# Mutating a minibinder against a Streptococcus condensation domain-containing protein

The target is a condensation domain-containing protein from Streptococcus, possibly a single domain of it.

Target sequence: MEHYNLTNAQKRIIYTEEIYCEPRISNEGGFYKISTPFNLYKLLDAVVAVLNSSKIFRTTFLLKNDEIIQKYRDCKFDHSIVNIFFDKNEFENYKRVCLNSKFDIYNDFLFKFGVYQNEDGGQLFVMFHHSIVDAYSIGLIAGAIFDIYNGHEFNIGTEYIEYLQEEQRYFESKKLFLFKWITILQNG

Starting binder sequence: MEVLLRIVQPAPDAPDARPDRTGPATVIVNRSGEVPDPDDPDGGDTRSVPGLPLEDAFVVRRLFEESVPPDERFQFVLFREVRLAA

Here is the predicted structure of the unmutated complex.
């Protein structure tokens, strides 16, 4: 089983979360309101297909020689990895607990999935540890799930890498101009 | 104090629900320490910037996150509405 060093971004996220006296929860969430009736098992098939399509969802961390390193677990996901809810209050509580609970990065998978369904639609809840997902990645992962549900193919490999590279270039080109909005969002 | 940043985008016109990278999005920052109900956004101290292209909203999110001290809680949520076939 091959082990890998952390990226600089992963080091910042993980050491902030694991080492400093004031713990910071690095959970990245997405709420996808489904405004139409849908086939639950077809959605679960799509979720599992995406999770099995990339080794990044099998990421786990370990200590080696007093350093934190990463590896990929040898596993395959099925429908049991998705929590299913038919009661809105139970689903809302699940989301709240997930968003406010720290991942055990050494023992847990670095994601949580929940599906709520009622007669008119429902909601897909996704959550990831920030070490394996950035802001664009949540959108791409959810988009892949919905593409697969609708019968389209999605290749997370090359398209995902291209999106990540484009996002960084776009960020560098826009950050000075868009910094003006930070003042407005910070004032209280 | 917990800082929650949301990016909210309306439902896409197309049925395939892929994010529209150019479509309008609102960045919302809430400082109440509670995750607001997506259907009832009036919780706590709230600041917002409407009408950004989605790509710009993600830039703003990253800039805002970098401005939060490392000993303060920051949480990001992406909220969207989608349509699926039965």

All structures and changes in binding here are computed predictions, not laboratory measurements.

## F79Q

What happens when glutamine replaces a phenylalanine in the binder's strand 4?

Result: F79Q is predicted to bind better and becomes the working design. Q79 rests against target F31 as the ring did, so this contact does not explain the gain. A new hydrogen bond from binder Q75 to target N100 may contribute.

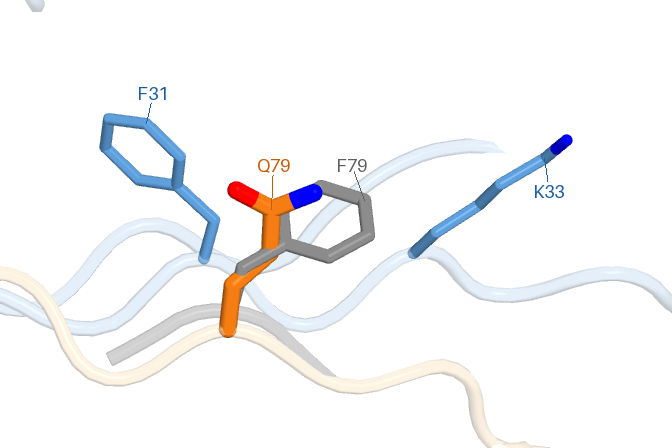
F79Q beside target F31 and K33, with the old side chain gray, the new one orange and target residues blue. These views use one predicted model apiece and draw its polar contacts as dashes; the text goes by what most predictions agree on, which may be fewer bonds.

## E2A+V49A+L52T

How do smaller side chains in strands 1 and 3 fare?

Result: The calculation strongly disfavors them and finds no reliable pose. In the working design, binder V49 and L52 lie against target W181, V49 also meets target L185, and binder E2 only grazes target N100. Lost hydrophobic packing is a plausible cause, though no mutation is isolated.

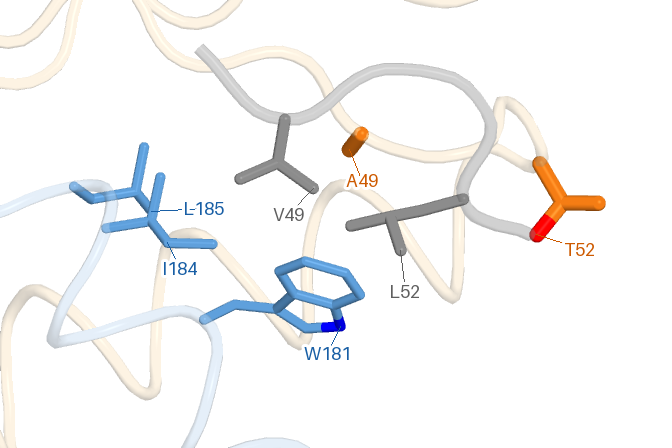
V49A+L52T laid onto the earlier pose, near target W181, I184 and L185.

## L84F

What does an aromatic ring do in the binder's C-terminal loop?

Result: L84F is expected to hurt greatly. The leucine nestles among target I34, F38, F146 and Y149, whereas the mutant cannot be placed with confidence. This hydrophobic pocket may not accommodate a larger, rigid ring.

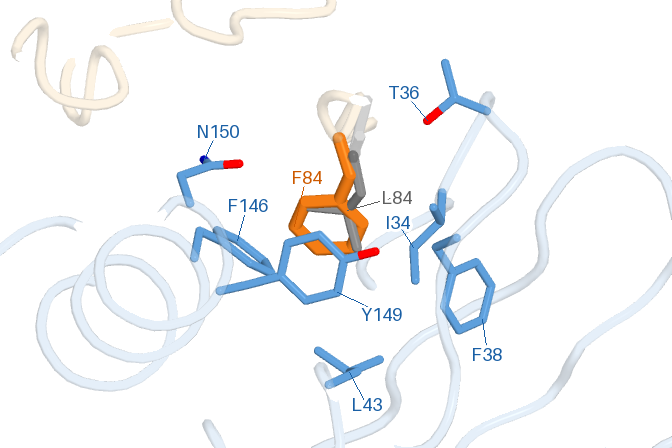
L84F among target I34, F38, F146 and Y149.

## Q75N

Does shortening an amide side chain in strand 4 matter?

Result: Q75N is predicted to stabilize the complex and joins F79Q in the working design. N75 keeps the hydrogen bond to the target's L99 backbone, and trades packing on L99 and a bond to target N100 for a bond to the target's N27 backbone. The shorter amide may fit better between these backbone segments.

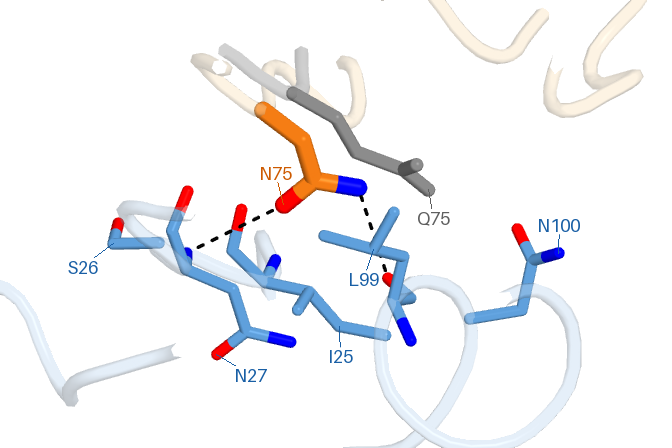
Q75N with target N27, L99 and N100.

## V27A

What follows from trimming a strand 2 valine to alanine?

Result: The design is predicted to bind worse. Binder V27 presses against target L185, which alanine scarcely reaches, and binder L52 loses contact with target W181. Thinner hydrophobic cover on this target helix is the likely cost.

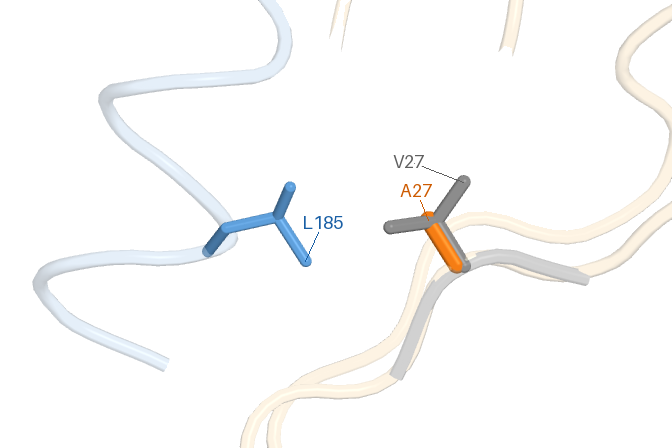
V27A next to target L185.

## E65M+F76W+L84Y

How does methionine in helix 1 combine with larger side chains in strand 4 and the C-terminal loop?

Result: Predicted binding is far worse, and the pose shifts. M65 exchanges a salt bridge to target R24 for packing against target I25. W76 loses the backbone pairing with target N27 and G29, and Y84 retains only target F146 from the leucine's pocket. Added bulk may pry the strand away, but the blame cannot be divided.

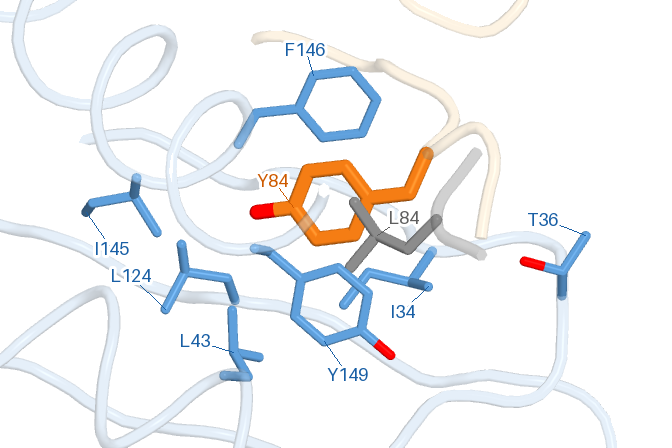
L84Y with target I34, T36, F146 and Y149.

## F58M

What if flexible methionine replaces a ring in helix 1?

Result: Predicted binding is essentially unchanged, and the working design stays as it is. M58 keeps the ring's contact with target A135 but not with target Y136, suggesting that an aromatic side chain is dispensable here.

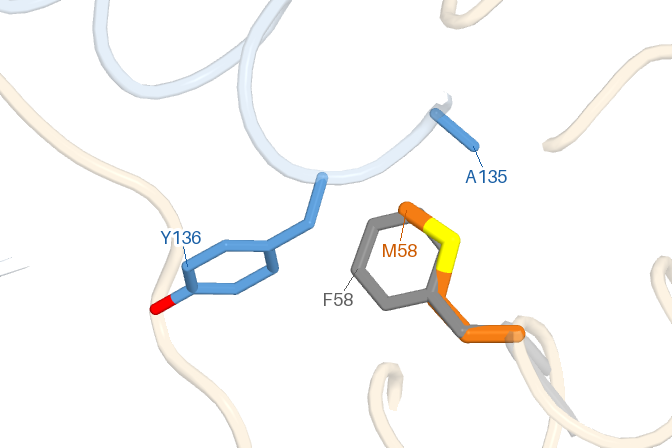
F58M beside target A135 and Y136.

## R18S

How does the binder respond when a loop arginine becomes serine?

Result: R18S is predicted to destabilize the complex. The arginine forms salt bridges with target D147 and E159, while the short, neutral serine makes no lasting contact. This acidic patch appears to reward a long, positive side chain.

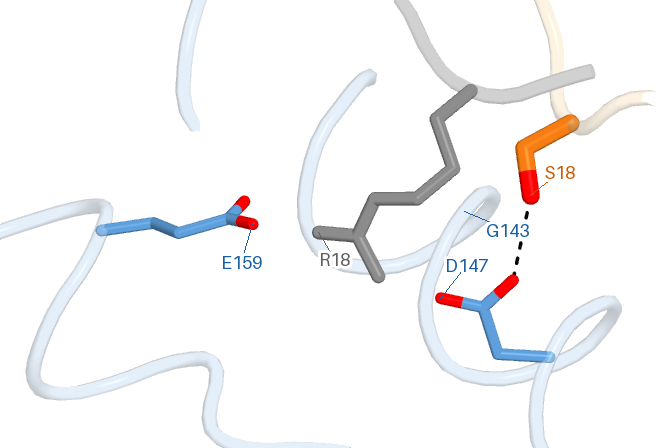
R18S near target G143, D147 and E159.

## F74Y

What does adding a hydroxyl to this strand 4 ring do?

Result: The calculation shows no real preference, so F74Y is not kept. The phenylalanine skims target R24 through N27. Tyrosine settles against target R24, apparently to little benefit.

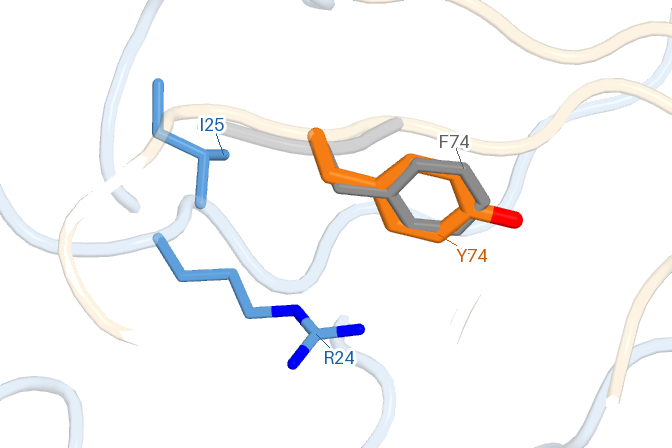
F74Y beside target R24 and I25.

## R18K+R31M+E66R

What comes of replacing two loop arginines while reversing a charge in helix 1?

Result: Together these mutations are expected to hurt. K18 keeps the salt bridge to target D147 and touches target G143, but loses target E159. M31 cannot make arginine's hydrogen bonds to the target backbone at L185 and Q186. These losses may outweigh R66's new packing against target F171, though the individual effects are unresolved.

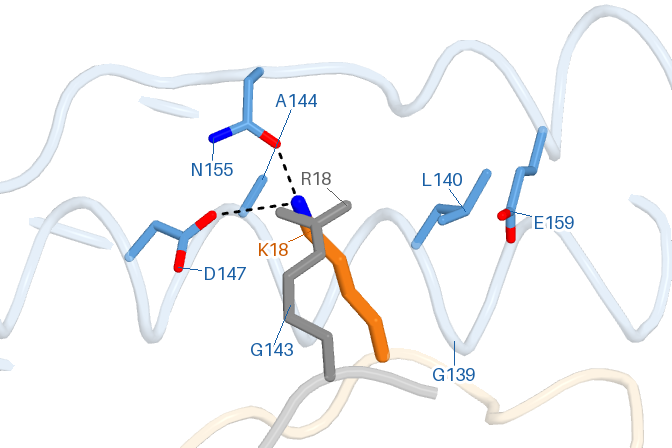
R18K with target G143, D147 and E159.

## E2D+F58Y+F76I

How do a shorter acid in strand 1, tyrosine in helix 1 and isoleucine in strand 4 fare together?

Result: They are predicted to destabilize the complex severely. Binder F76 pairs its backbone with target N27 and G29 and lays its ring against target E28 and A135, whereas I76 merely brushes target G29. Y58 contacts target Y136 and G139, and D2 has no consistent partner. Disrupted strand pairing is a reasonable suspect, but F76I is not tested alone.

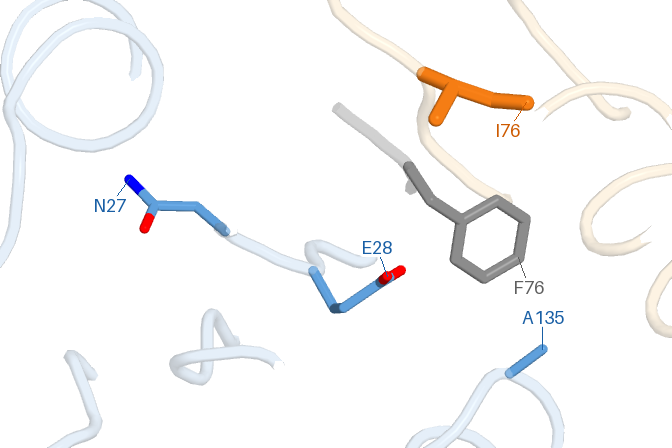
F76I with target N27, E28 and A135.

## F58M+E65R+R73K

What happens when F58M comes with a charge reversal in helix 1 and a lysine in strand 4?

Result: The calculation favors this design, and all three mutations enter the working design. M58 lies against target A135 and Y136. R65 gives up a salt bridge with target R24 but removes a negative charge near target E28. K73 loses arginine's packing against target I25 and only grazes target R24.

Relief of charge repulsion may help. Since F58M alone changes little, the gain probably involves E65R, R73K or the combination.

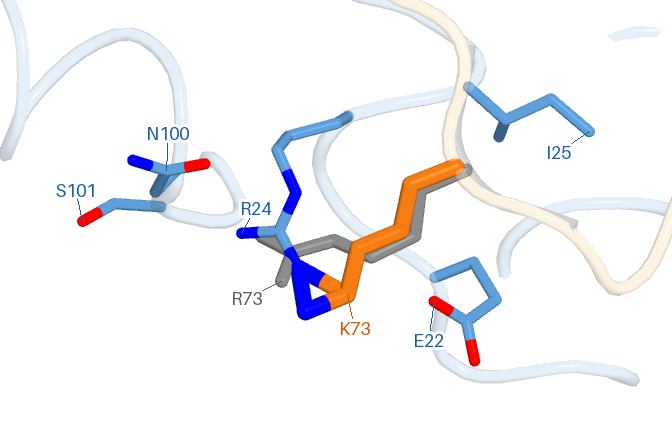
R73K near target E22, R24, I25 and N100.

## F74Y in the updated working design

How does the strand 4 tyrosine behave now that its neighbor is K73?

Result: This time F74Y is predicted to bind worse. Neither ring makes more than glancing contact, so the site itself explains little. Elsewhere, binder P19 and F64 lose their packing against target L140 and I182, respectively. A mutation's effect can depend on the surrounding sequence.

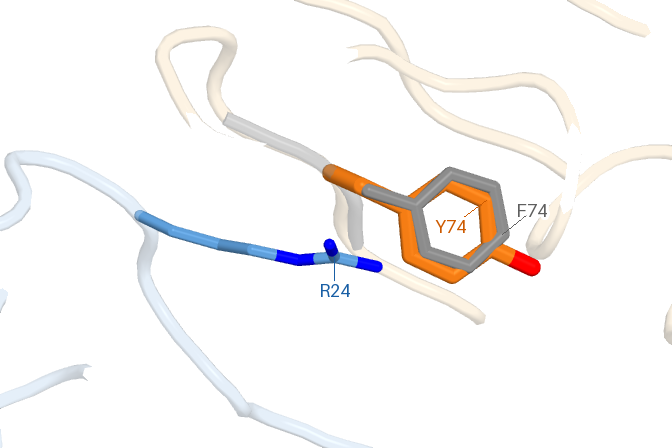
F74Y next to target R24.

## S48M

What does a longer, hydrophobic side chain do in strand 3?

Result: S48M is disfavored by the calculation. Like serine, methionine hardly reaches target I184 and L185. The cost may be indirect, as binder R21 loses contact with target Y136 and binder D56 loses its salt bridge to target K174.

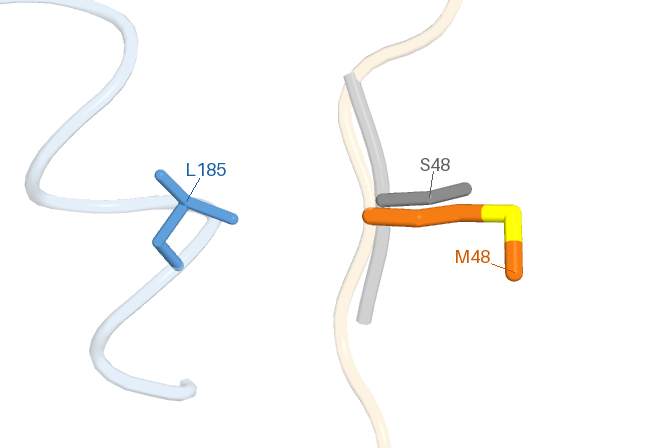
S48M near target L185.

## V35A

Does it matter if a loop valine shrinks to alanine?

Result: V35A is expected to hurt. The valine sits against target F31, R96 and L99, while alanine holds no stable contact. The branched side chain seems needed to reach this largely nonpolar patch.

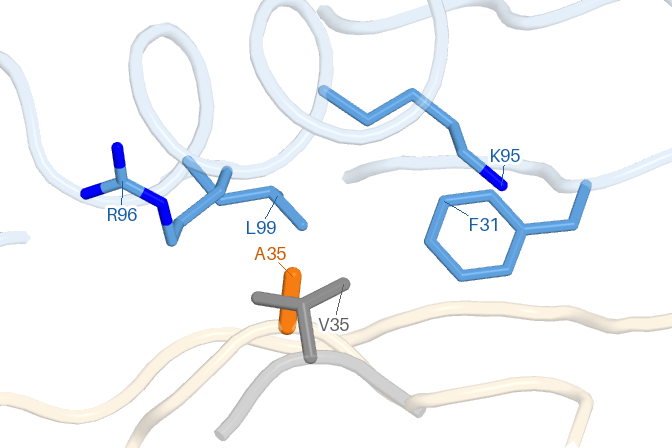
V35A with target F31, K95, R96 and L99.

## E2D+R62V+F64Y

What happens when E2D accompanies a valine and a tyrosine in helix 1?

Result: The design is predicted to bind far worse, with no dependable pose. In the working design, binder R62 forms a salt bridge with target E167, hydrogen-bonds to target Q168 and leans on target F171. Binder F64 meets target I182, L185 and Q186. Valine cannot supply arginine's polar bonds, and tyrosine's hydroxyl might crowd its site, but neither explanation is isolated.

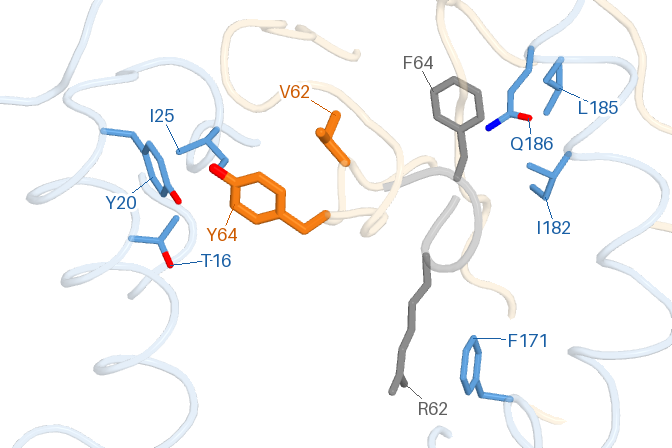
R62V+F64Y laid onto the earlier pose, near target F171, I182, L185 and Q186.

## V59L

What is the effect of one extra carbon at this helix 1 position?

Result: The calculation strongly disfavors V59L. Leucine keeps valine's contacts with target Y170, F171 and L178 and adds target E167. However, the pose shifts, and binder A17 and P19 lose target F146 and Y136, respectively. The site is probably too snug to take leucine without displacing the binder.

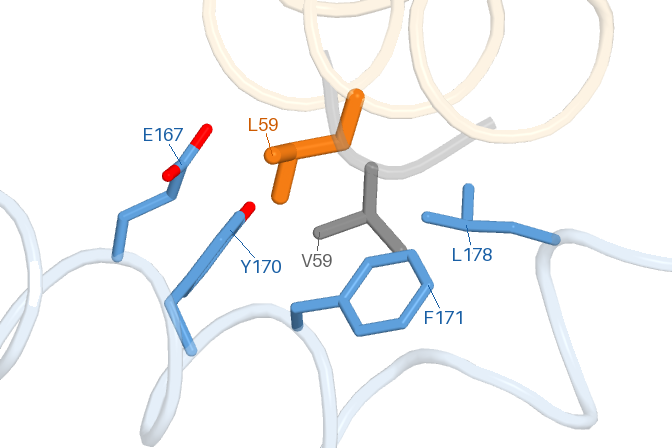
V59L among target E167, Y170, F171 and L178, with the old binder laid onto the new pose.

## D42E

What does lengthening an acidic loop side chain do?

Result: D42E is predicted to weaken binding. Neither residue makes a persistent target contact, and binder R18 even gains packing against target E159, so the contacts do not explain the outcome.

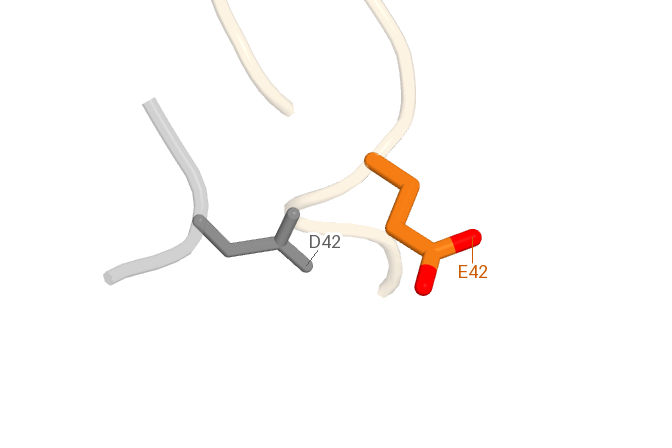
D42E with the old binder laid onto the new pose and no target residue close enough to draw.

## What the predictions favor

The best design overall is F58M+E65R+R73K+Q75N+F79Q. It has a confidently modelled interface and is predicted to bind far better than the start.

Final binder sequence: MEVLLRIVQPAPDAPDARPDRTGPATVIVNRSGEVPDPDDPDGGDTRSVPGLPLEDAMVVRRLFRESVPPDEKFNFVLQREVRLAA

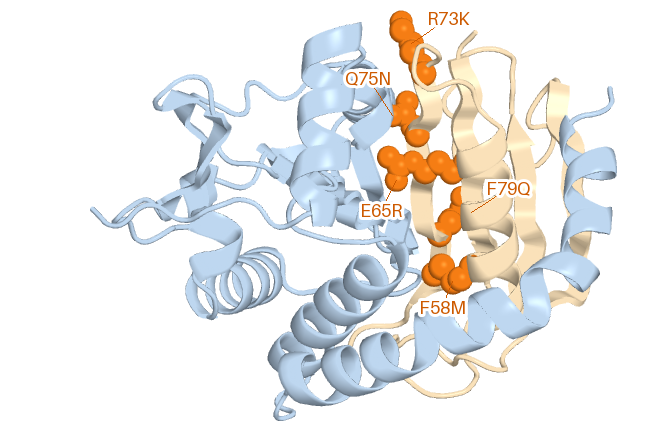
The whole final complex, with the target pale blue, the binder pale orange and side chains that differ from the start as orange spheres.

The predictions favor a binder strand whose backbone, at F76, L78, R80 and V82, pairs with the target from N27 to S35. Along that strand they prefer asparagine at 75 and glutamine at 79, followed by leucine at 84 in the pocket around target F146.

Against the target's C-terminal helical region, the favored binder keeps compact V59, long, positive R62, and hydrophobic V27, V49, L52, L63 and F64. In its loops, V35 meets the patch around target F31, and R18 bridges target D147 and E159. Binder position 58 accepts phenylalanine or methionine, while R65 and K73 are supported only as a pair alongside M58.

The calculations argue against extra bulk at binder positions 59 and 84, trimming V27 or V35, and removing the charge at 18. S48M, D42E and F74Y bring no predicted benefit and can hurt. Replacing V49, L52, R62, F64 or F76 also looks risky, although that evidence comes only from combined mutations.